Substitutions in an antibody Fv against a DUF4375 protein

The starting design is an antibody Fv set against a largely helical face of a DUF4375 domain-containing protein from Rhodobacterales. None of these binders was made or assayed; structures and binding effects alike are predictions.

Target: MDYPAICREAFALVDDIGNGAFNNEFSERGTLATTVEVAMPVLAIFRQLNPDDPNSITDAQSRLFKIASAEQGVFSRYPALAAFALGESIVVQ

Starting Fv: VH: QVQLVQSGAEVKKPGSSVKVSCKASGYTSTNTVISWVRQAPGQGLEWIGGINIKHDSANYNAKFQGRVTITVDKSTTTAYMELSSLRSEDTAVYFCARLTLTRLIMVADVWGQGTTVTVSS VL: DIQMTQSPSSLSASVGDRVTITCKASQSISNYLAWYQQKPGKAPKFLIYAADTRASGVPDRFSGSGSGTDFTLTISSLQPEDFATYFCQQLYKAPYTFGQGTKLEIK

In silico complex, binder last:
Amino acid sequence: MDYPAICREAFALVDDIGNGAFNNEFSERGTLATTVEVAMPVLAIFRQLNPDDPNSITDAQSRLFKIASAEQGVFSRYPALAAFALGESIVVQ
Amino acid sequence: QVQLVQSGAEVKKPGSSVKVSCKASGYTSTNTVISWVRQAPGQGLEWIGGINIKHDSANYNAKFQGRVTITVDKSTTTAYMELSSLRSEDTAVYFCARLTLTRLIMVADVWGQGTTVTVSS
Amino acid sequence: DIQMTQSPSSLSASVGDRVTITCKASQSISNYLAWYQQKPGKAPKFLIYAADTRASGVPDRFSGSGSGTDFTLTISSLQPEDFATYFCQQLYKAPYTFGQGTKLEIK
């Protein structure tokens, strides 16, 4: 796993949501709702992640799956993060 | 080749619960997602939710949140969908489908045969 | 929720005809669109994903196109086994909604 790339993409997702990238064009929700429902939980998961602990990795993946599987379009912009969340290894292009 | 085999038809009374099973046979990955979709008579398809077998993590259509529980038994590669507080409008054929990740999209490439659930007094 | 609207609701055609079915999303879904074929009493059959990519074993006469909100399924030369109901599904954001279906009947 490329944890630096996964972490960079998690931060990028959080930042992009805060800048309104998914407002009105991709969702009927506003930036605040997407921040609370997606950005903040993703950030919390990565703050708790210990990449040296397999149980921490599995817990992060389980929690991220719940978000990513509901927001496939949003997560598709972040291929390393999406692959981590869905439990598949993907070659980042 | 993967096959999904579902449990048999059910006739239920309003207010009761139904639990439909979906057994994967043939080759499967432990990192497999099983989703559930229903079709009322003469109607279109409605997504209910899905579960990742490896992580035992489920996601639901908010329409069914509080009434549906999706679970998995990893040892038998069997997913279950339980729908409670049944109403007549829950009468439908319930399908399970395997999702596979292809180019960052989860697609339903294999479907079960369907389970007819009839809710009547 | 993202609503998916198909046109037409039903269509009569002859063997050999070129058939076009459309699907419109209530908001952009990029290319996160699948097409399914369903015959009476059967589970849906997976045809196309990513708007334009055929599933394994699907004949070349089936093609998909579109991005954003407007999508098209085309059958270039209709065969007897193609008479069925066709559904689109958006895969962008849950709930992963389907179009209402297009019933394709023999003329």

Binder residues carry H: or L:, target residues have no prefix, and numbering is sequential along each chain. The heavy chain gathers around Phe65 and Leu86, while CDR-L3 hydrogen bonds along the backbone from Ser69 to Gly73.

The first design combines H:N52R and L:Y96T. H:Asn52 rests on Phe65, and L:Tyr96 contacts Ser69 and Gln72. Against the start, the predicted advantage goes to the unchanged Fv. The variant has no reliable pose, and the two effects cannot be separated.

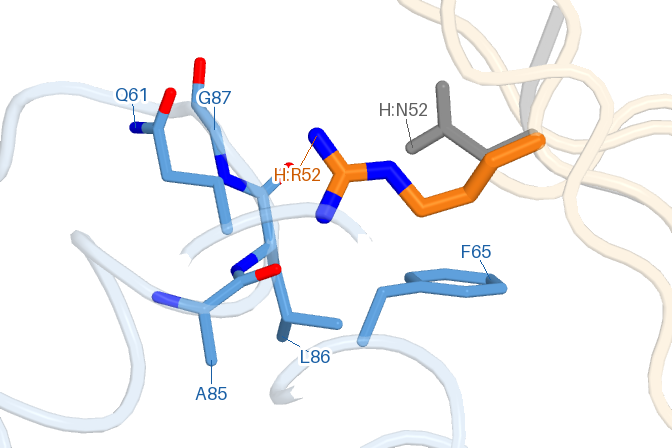
H:N52R overlaid on the earlier pose, old side chain gray and new orange, with target residues including Phe65 and Leu86 blue. The close-ups each come from a single predicted structure, whose polar contacts are dashed; some don't hold up in repeat predictions, and the text doesn't count them.

Next come H:I105T and L:Y92L. H:Ile105 grazes Gln72; L:Tyr92 lies against Phe26 and Gly73 and pairs its backbone with Gln72 and Gly73. With both, predicted binding weakens. No dependable structure emerges to show which matters.

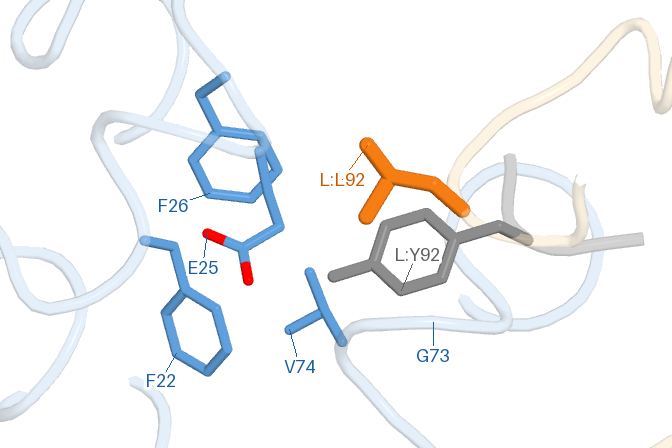
L:Y92L near Phe26 and Gly73.

H:N59H replaces an asparagine that hydrogen bonds to Ser69 and the Lys66 backbone. Under this substitution, modelled affinity hardly moves. Histidine keeps the Ser69 bond and leans on Phe65 and Ser69, perhaps offsetting the lost Lys66 bond. Asparagine stays.

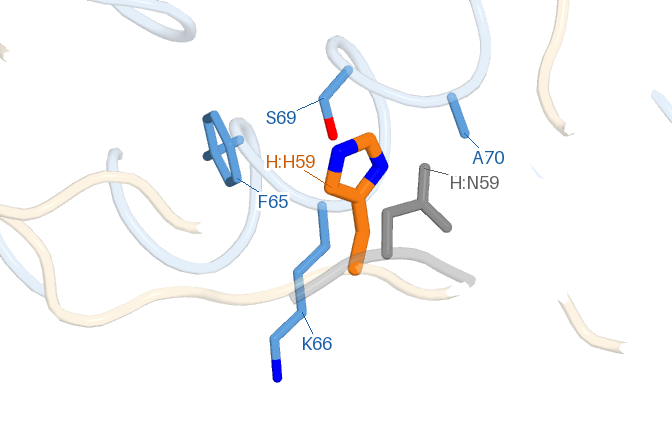
H:N59H among Phe65, Lys66 and Ser69.

H:I105G removes the CDR-H3 side chain that brushes Gln72. Compared for predicted binding, the start has the advantage. So light a contact hardly explains that, and the variant cannot be placed confidently; isoleucine may support the loop's shape.

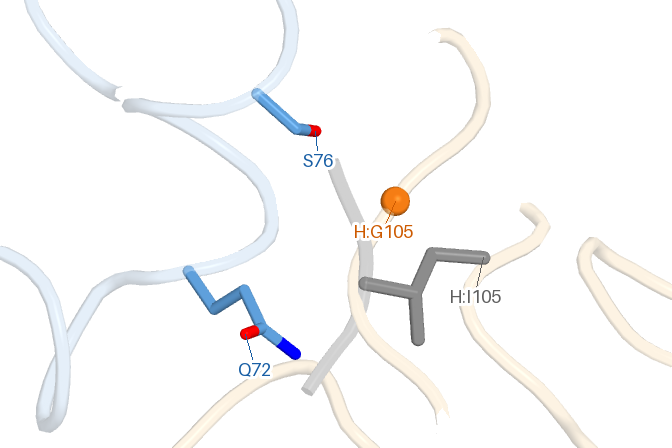
H:I105G beside Gln72 and Ser76.

L:K93R changes a CDR-L3 lysine lying against Glu71, near the similarly charged Arg29. With arginine, predicted binding improves, making this the current lead. Its neighbours are the same, but the pose shifts, pressing H:Ile105 onto Gln72 and H:Met106 onto Phe65 and Ser69. The benefit may come from that reseating.

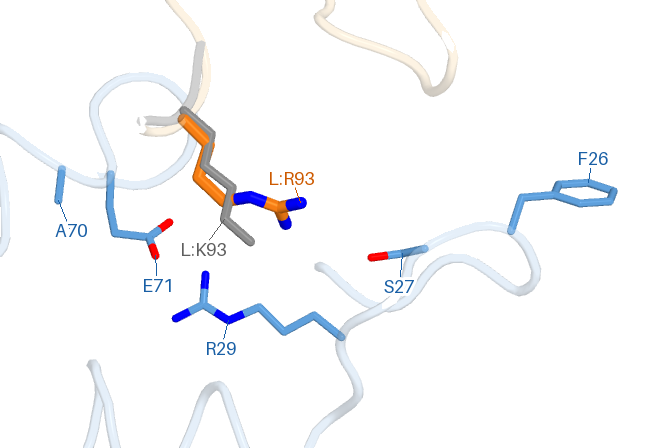
L:K93R with Arg29 and Glu71.

L:L91F alters a residue whose backbone hydrogen bonds to Gln72. Under it, computed affinity falls sharply. There is no trustworthy pose, but the ring may be too bulky to leave CDR-L3 in position.

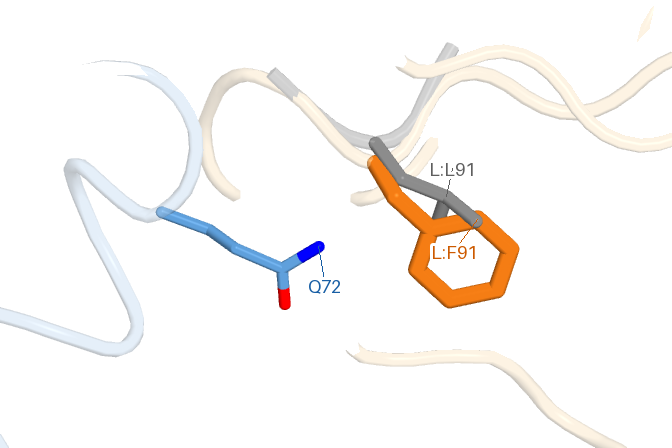
L:L91F next to Gln72.

H:I105S and L:R93M together change the isoleucine on Gln72 and the arginine on Glu71. Set against the current lead, the pair is at a large predicted disadvantage. Lost bulk or lost charge could be responsible, with no settled pose to consult.

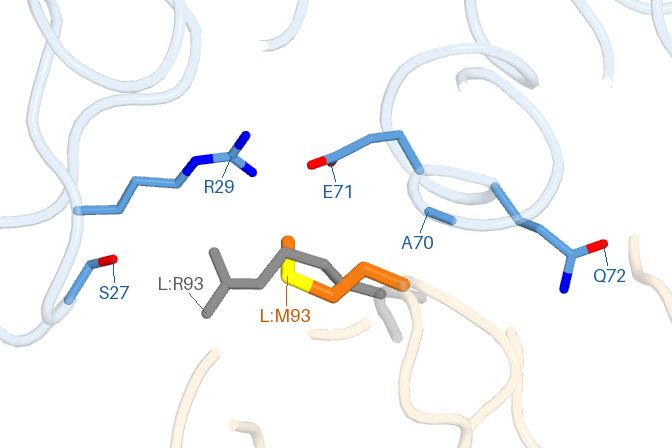
L:R93M overlaid on the earlier pose, near Arg29 and Glu71.

L:Y92E puts an acid in place of the tyrosine covering Gly73. With glutamate, predicted binding holds steady, and tyrosine is retained. The pose shifts and heavy-chain contacts rearrange, yet the backbone bonds to Gln72 and Gly73 survive, suggesting that they matter more than the ring.

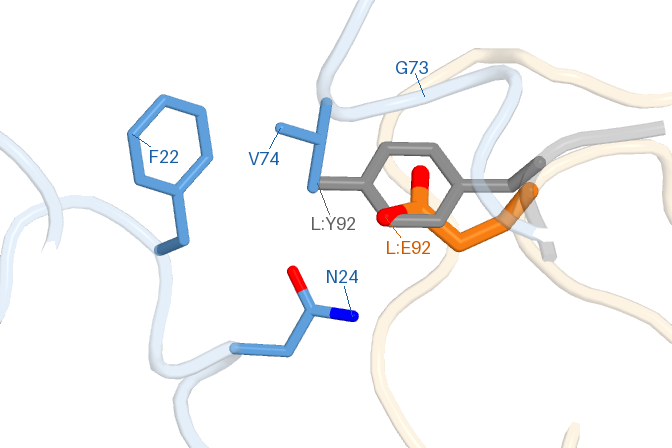
L:Y92E near Asn24, Gly73 and Val74.

L:Y32F takes the hydroxyl off a CDR-L1 tyrosine that touches Gly73 and hydrogen bonds to Ser76. Under this change, expected affinity stays level, and the current lead stands. Phenylalanine still covers both residues, so the hydrogen bond seems to add little.

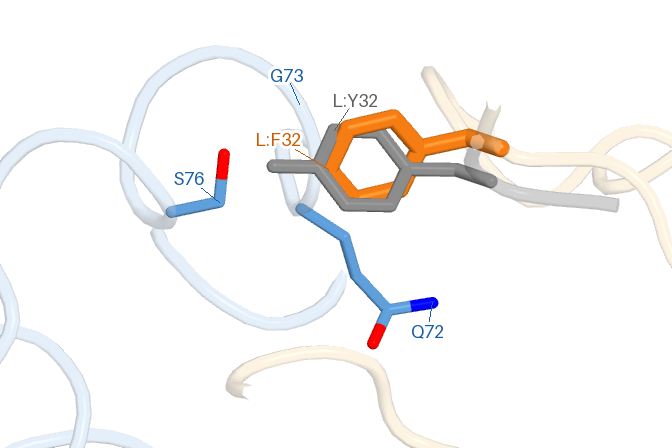
L:Y32F beside Gly73 and Ser76.

H:N59M replaces the CDR-H2 amide that bonds to Lys66 and Ser69. Between methionine and the current lead, the predicted advantage lies heavily with the lead. No reliable pose results. Unlike asparagine and histidine, methionine's side chain cannot donate a hydrogen bond, which may leave Ser69 without a partner.

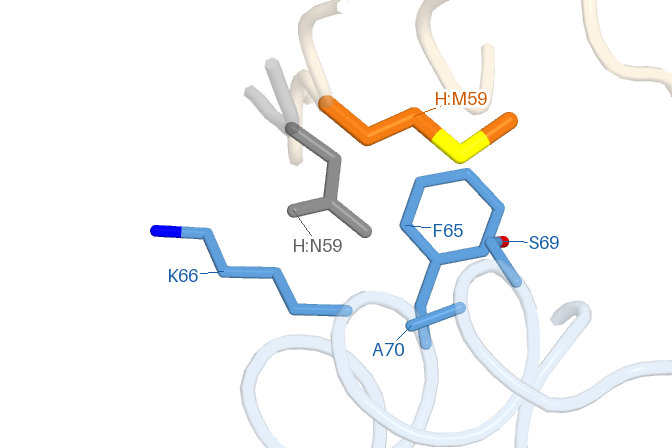
H:N59M with Lys66, Ser69 and Ala70.

H:V33L enlarges a CDR-H1 valine seated on Phe65 and Ile90. With leucine, modelled binding weakens. It keeps Phe65 but loses Ile90, and CDR-H3 gives up some packing on Gln72 and Ser69. The longer side chain probably fits this spot less well.

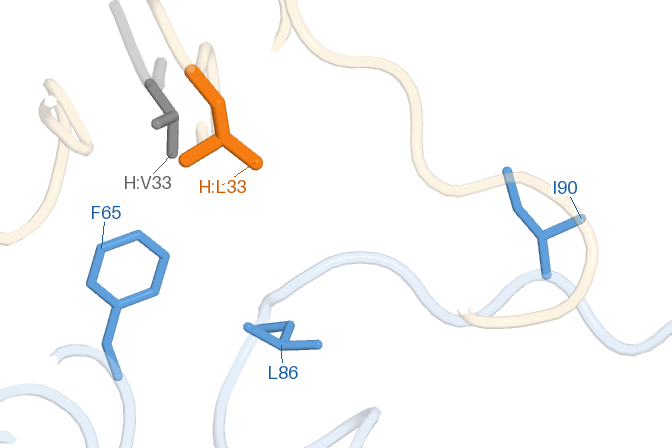
H:V33L among Phe65, Leu86 and Ile90.

H:L104G strips a CDR-H3 leucine that rests on Ser76 and Pro79. Under it, predicted affinity rises, and this becomes the current lead. Glycine only skims Ser76, but the pose shifts: H:Asn52 bonds to the Leu86 backbone, H:Lys54 reaches Gly87 and H:His55 meets Phe65, while CDR-H3 sheds some packing. Removing the leucine may let CDR-H2 settle closer, although similar contacts accompany L:Y92E without a gain.

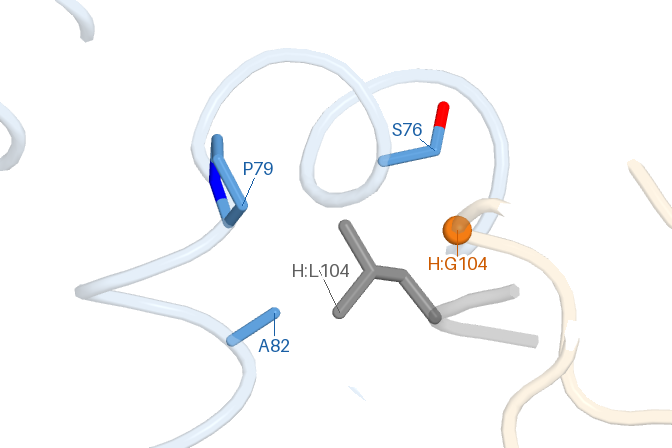
H:L104G near Ser76, Pro79 and Ala82.

The next design joins H:N52L with L:Y32N. The old asparagine contacts Phe65 and the Leu86 backbone, the old tyrosine Gly73 and Ser76. Versus the current lead, the predicted advantage goes to the variant, and both substitutions are carried forward. H:Leu52 nestles against Phe65 and Leu86, L:Asn32 scarcely reaches the target, and H:His55 and H:Ser57 gain hydrogen bonds to Gln61 and Ser62, respectively. Leucine plausibly suits that hydrophobic patch, but neither substitution is tested alone.

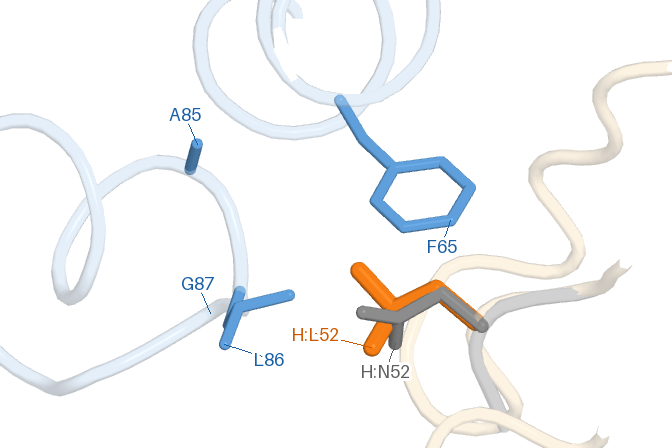
H:N52L with Phe65 and Leu86.

H:N59H returns alongside L:R93F, replacing the asparagine bonded to Ser69 and the arginine now against Arg29 and Glu71. With these, computed binding weakens. Histidine keeps the Ser69 bond and phenylalanine touches both of arginine's neighbours. Since H:N59H alone is neutral in the starting background, suspicion falls on the charge lost beside Glu71.

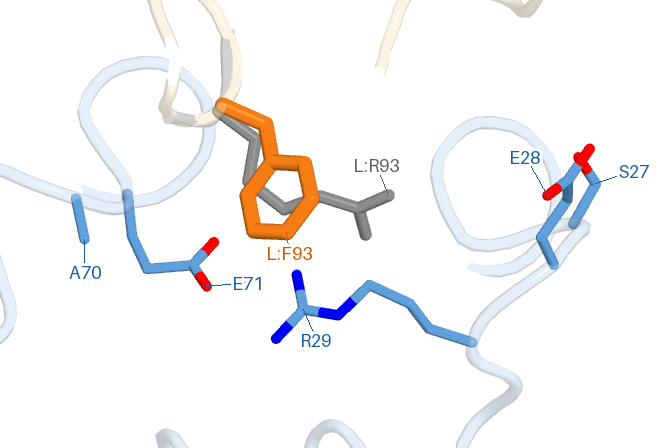
L:R93F near Ser27, Arg29 and Glu71.

H:M106F exchanges the CDR-H3 methionine lying on Gln72 and Leu86. Under this substitution, predicted affinity is essentially unchanged, so methionine remains. The ring meets the same residues, suggesting that either large hydrophobic side chain serves.

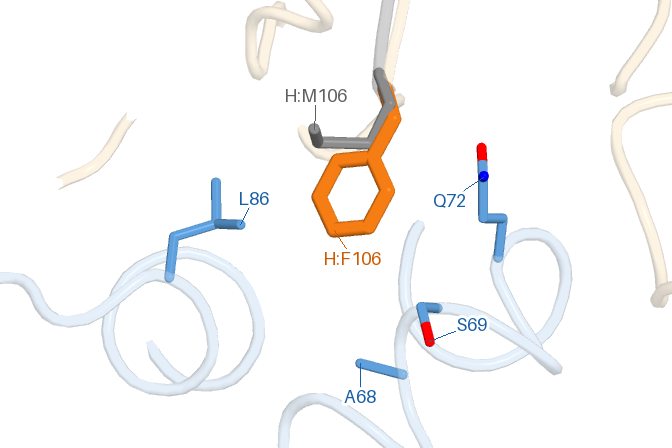
H:M106F with Gln72 and Leu86.

H:L52M and L:R93Q alter the leucine on Phe65 and Leu86 and the arginine on Arg29 and Glu71. In predicted binding, the current lead comes out ahead of this pair. Methionine keeps leucine's partners and glutamine hydrogen bonds to Glu71, but bonds from H:Ser57 to Ser62 and from L:Tyr96 to the Glu71 backbone disappear. A neutral amide may not replace arginine's charge, though methionine could contribute too.

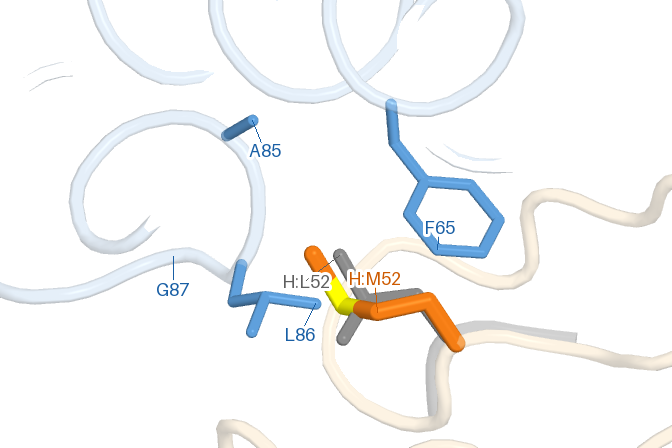
H:L52M beside Phe65 and Leu86.

L:Y92K and L:Y96T replace both CDR-L3 tyrosines, the first on Gly73, the second bonded along the backbone from Ser69 to Gln72. With them, expected binding weakens. L:Lys92 preserves the backbone pairing and adds a bond to the Glu25 backbone, whereas L:Thr96 makes no lasting contact. Losing L:Tyr96 is the likelier cause, though it is never isolated.

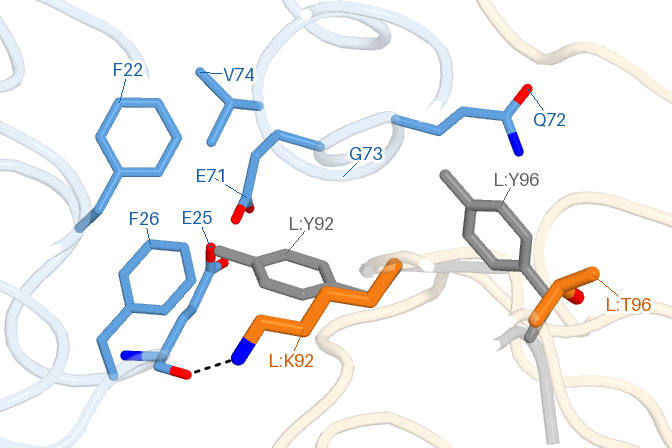
L:Y92K and L:Y96T with Glu25, Glu71, Gln72 and Gly73.

H:N59W and L:R93W put tryptophans in place of the asparagine at Ser69 and the arginine at Arg29 and Glu71. Under the pair, modelled affinity drops steeply. No credible pose remains; crowding or lost polar interactions at either site could explain it.

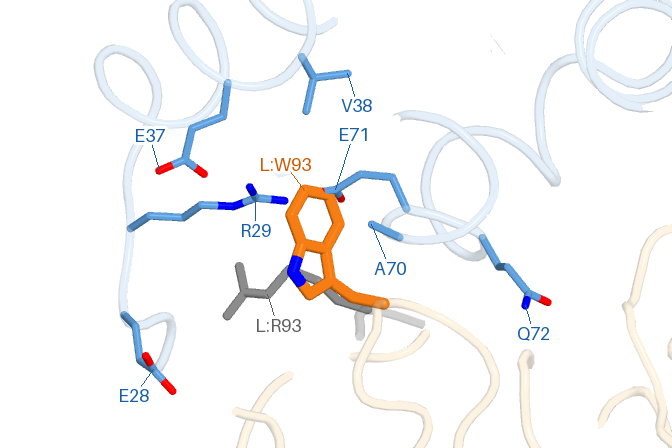
L:R93W overlaid on the earlier pose, near Arg29, Glu37 and Glu71.

The best design overall carries H:N52L, H:L104G, L:Y32N and L:K93R. It is predicted to bind far better than the start, and its interface is modelled with confidence.

Final Fv: VH: QVQLVQSGAEVKKPGSSVKVSCKASGYTSTNTVISWVRQAPGQGLEWIGGILIKHDSANYNAKFQGRVTITVDKSTTTAYMELSSLRSEDTAVYFCARLTLTRGIMVADVWGQGTTVTVSS VL: DIQMTQSPSSLSASVGDRVTITCKASQSISNNLAWYQQKPGKAPKFLIYAADTRASGVPDRFSGSGSGTDFTLTISSLQPEDFATYFCQQLYRAPYTFGQGTKLEIK

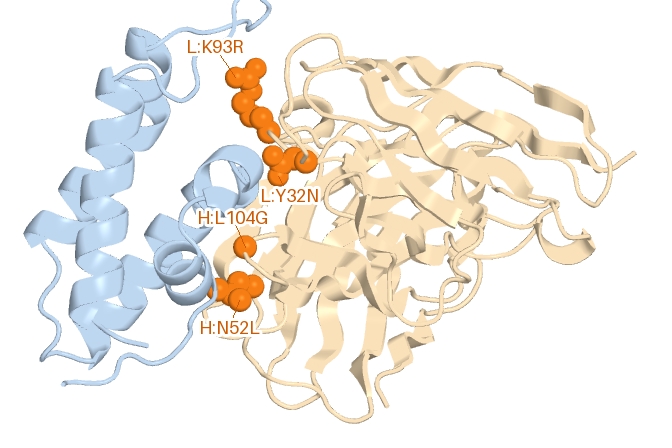
The whole final complex, target pale blue and binder pale orange, with side chains that differ from the start as orange spheres.

The predictions favor a binder that covers Phe65 and Leu86 with hydrophobic side chains and hydrogen bonds along Ser69 to Gly73. For the hydrophobic patch, that means a compact H:Val33, H:Leu52, H:Leu101, and methionine or phenylalanine at H:106, flanked by polar H:His55 and H:Ser57 at Gln61 and Ser62. For the polar stretch, it means the backbones of L:92 and L:94, tyrosine at L:96, arginine at L:93 beside Glu71, and asparagine or histidine at H:59 for Ser69. In CDR-H3, glycine is favored over leucine at H:104, but isoleucine over glycine at H:105. The L:92 ring and L:32 hydroxyl appear dispensable. The models argue against leucine at H:33, methionine at H:59 and phenylalanine at L:91, and, from paired substitutions only, against threonine at L:96 or an uncharged residue at L:93.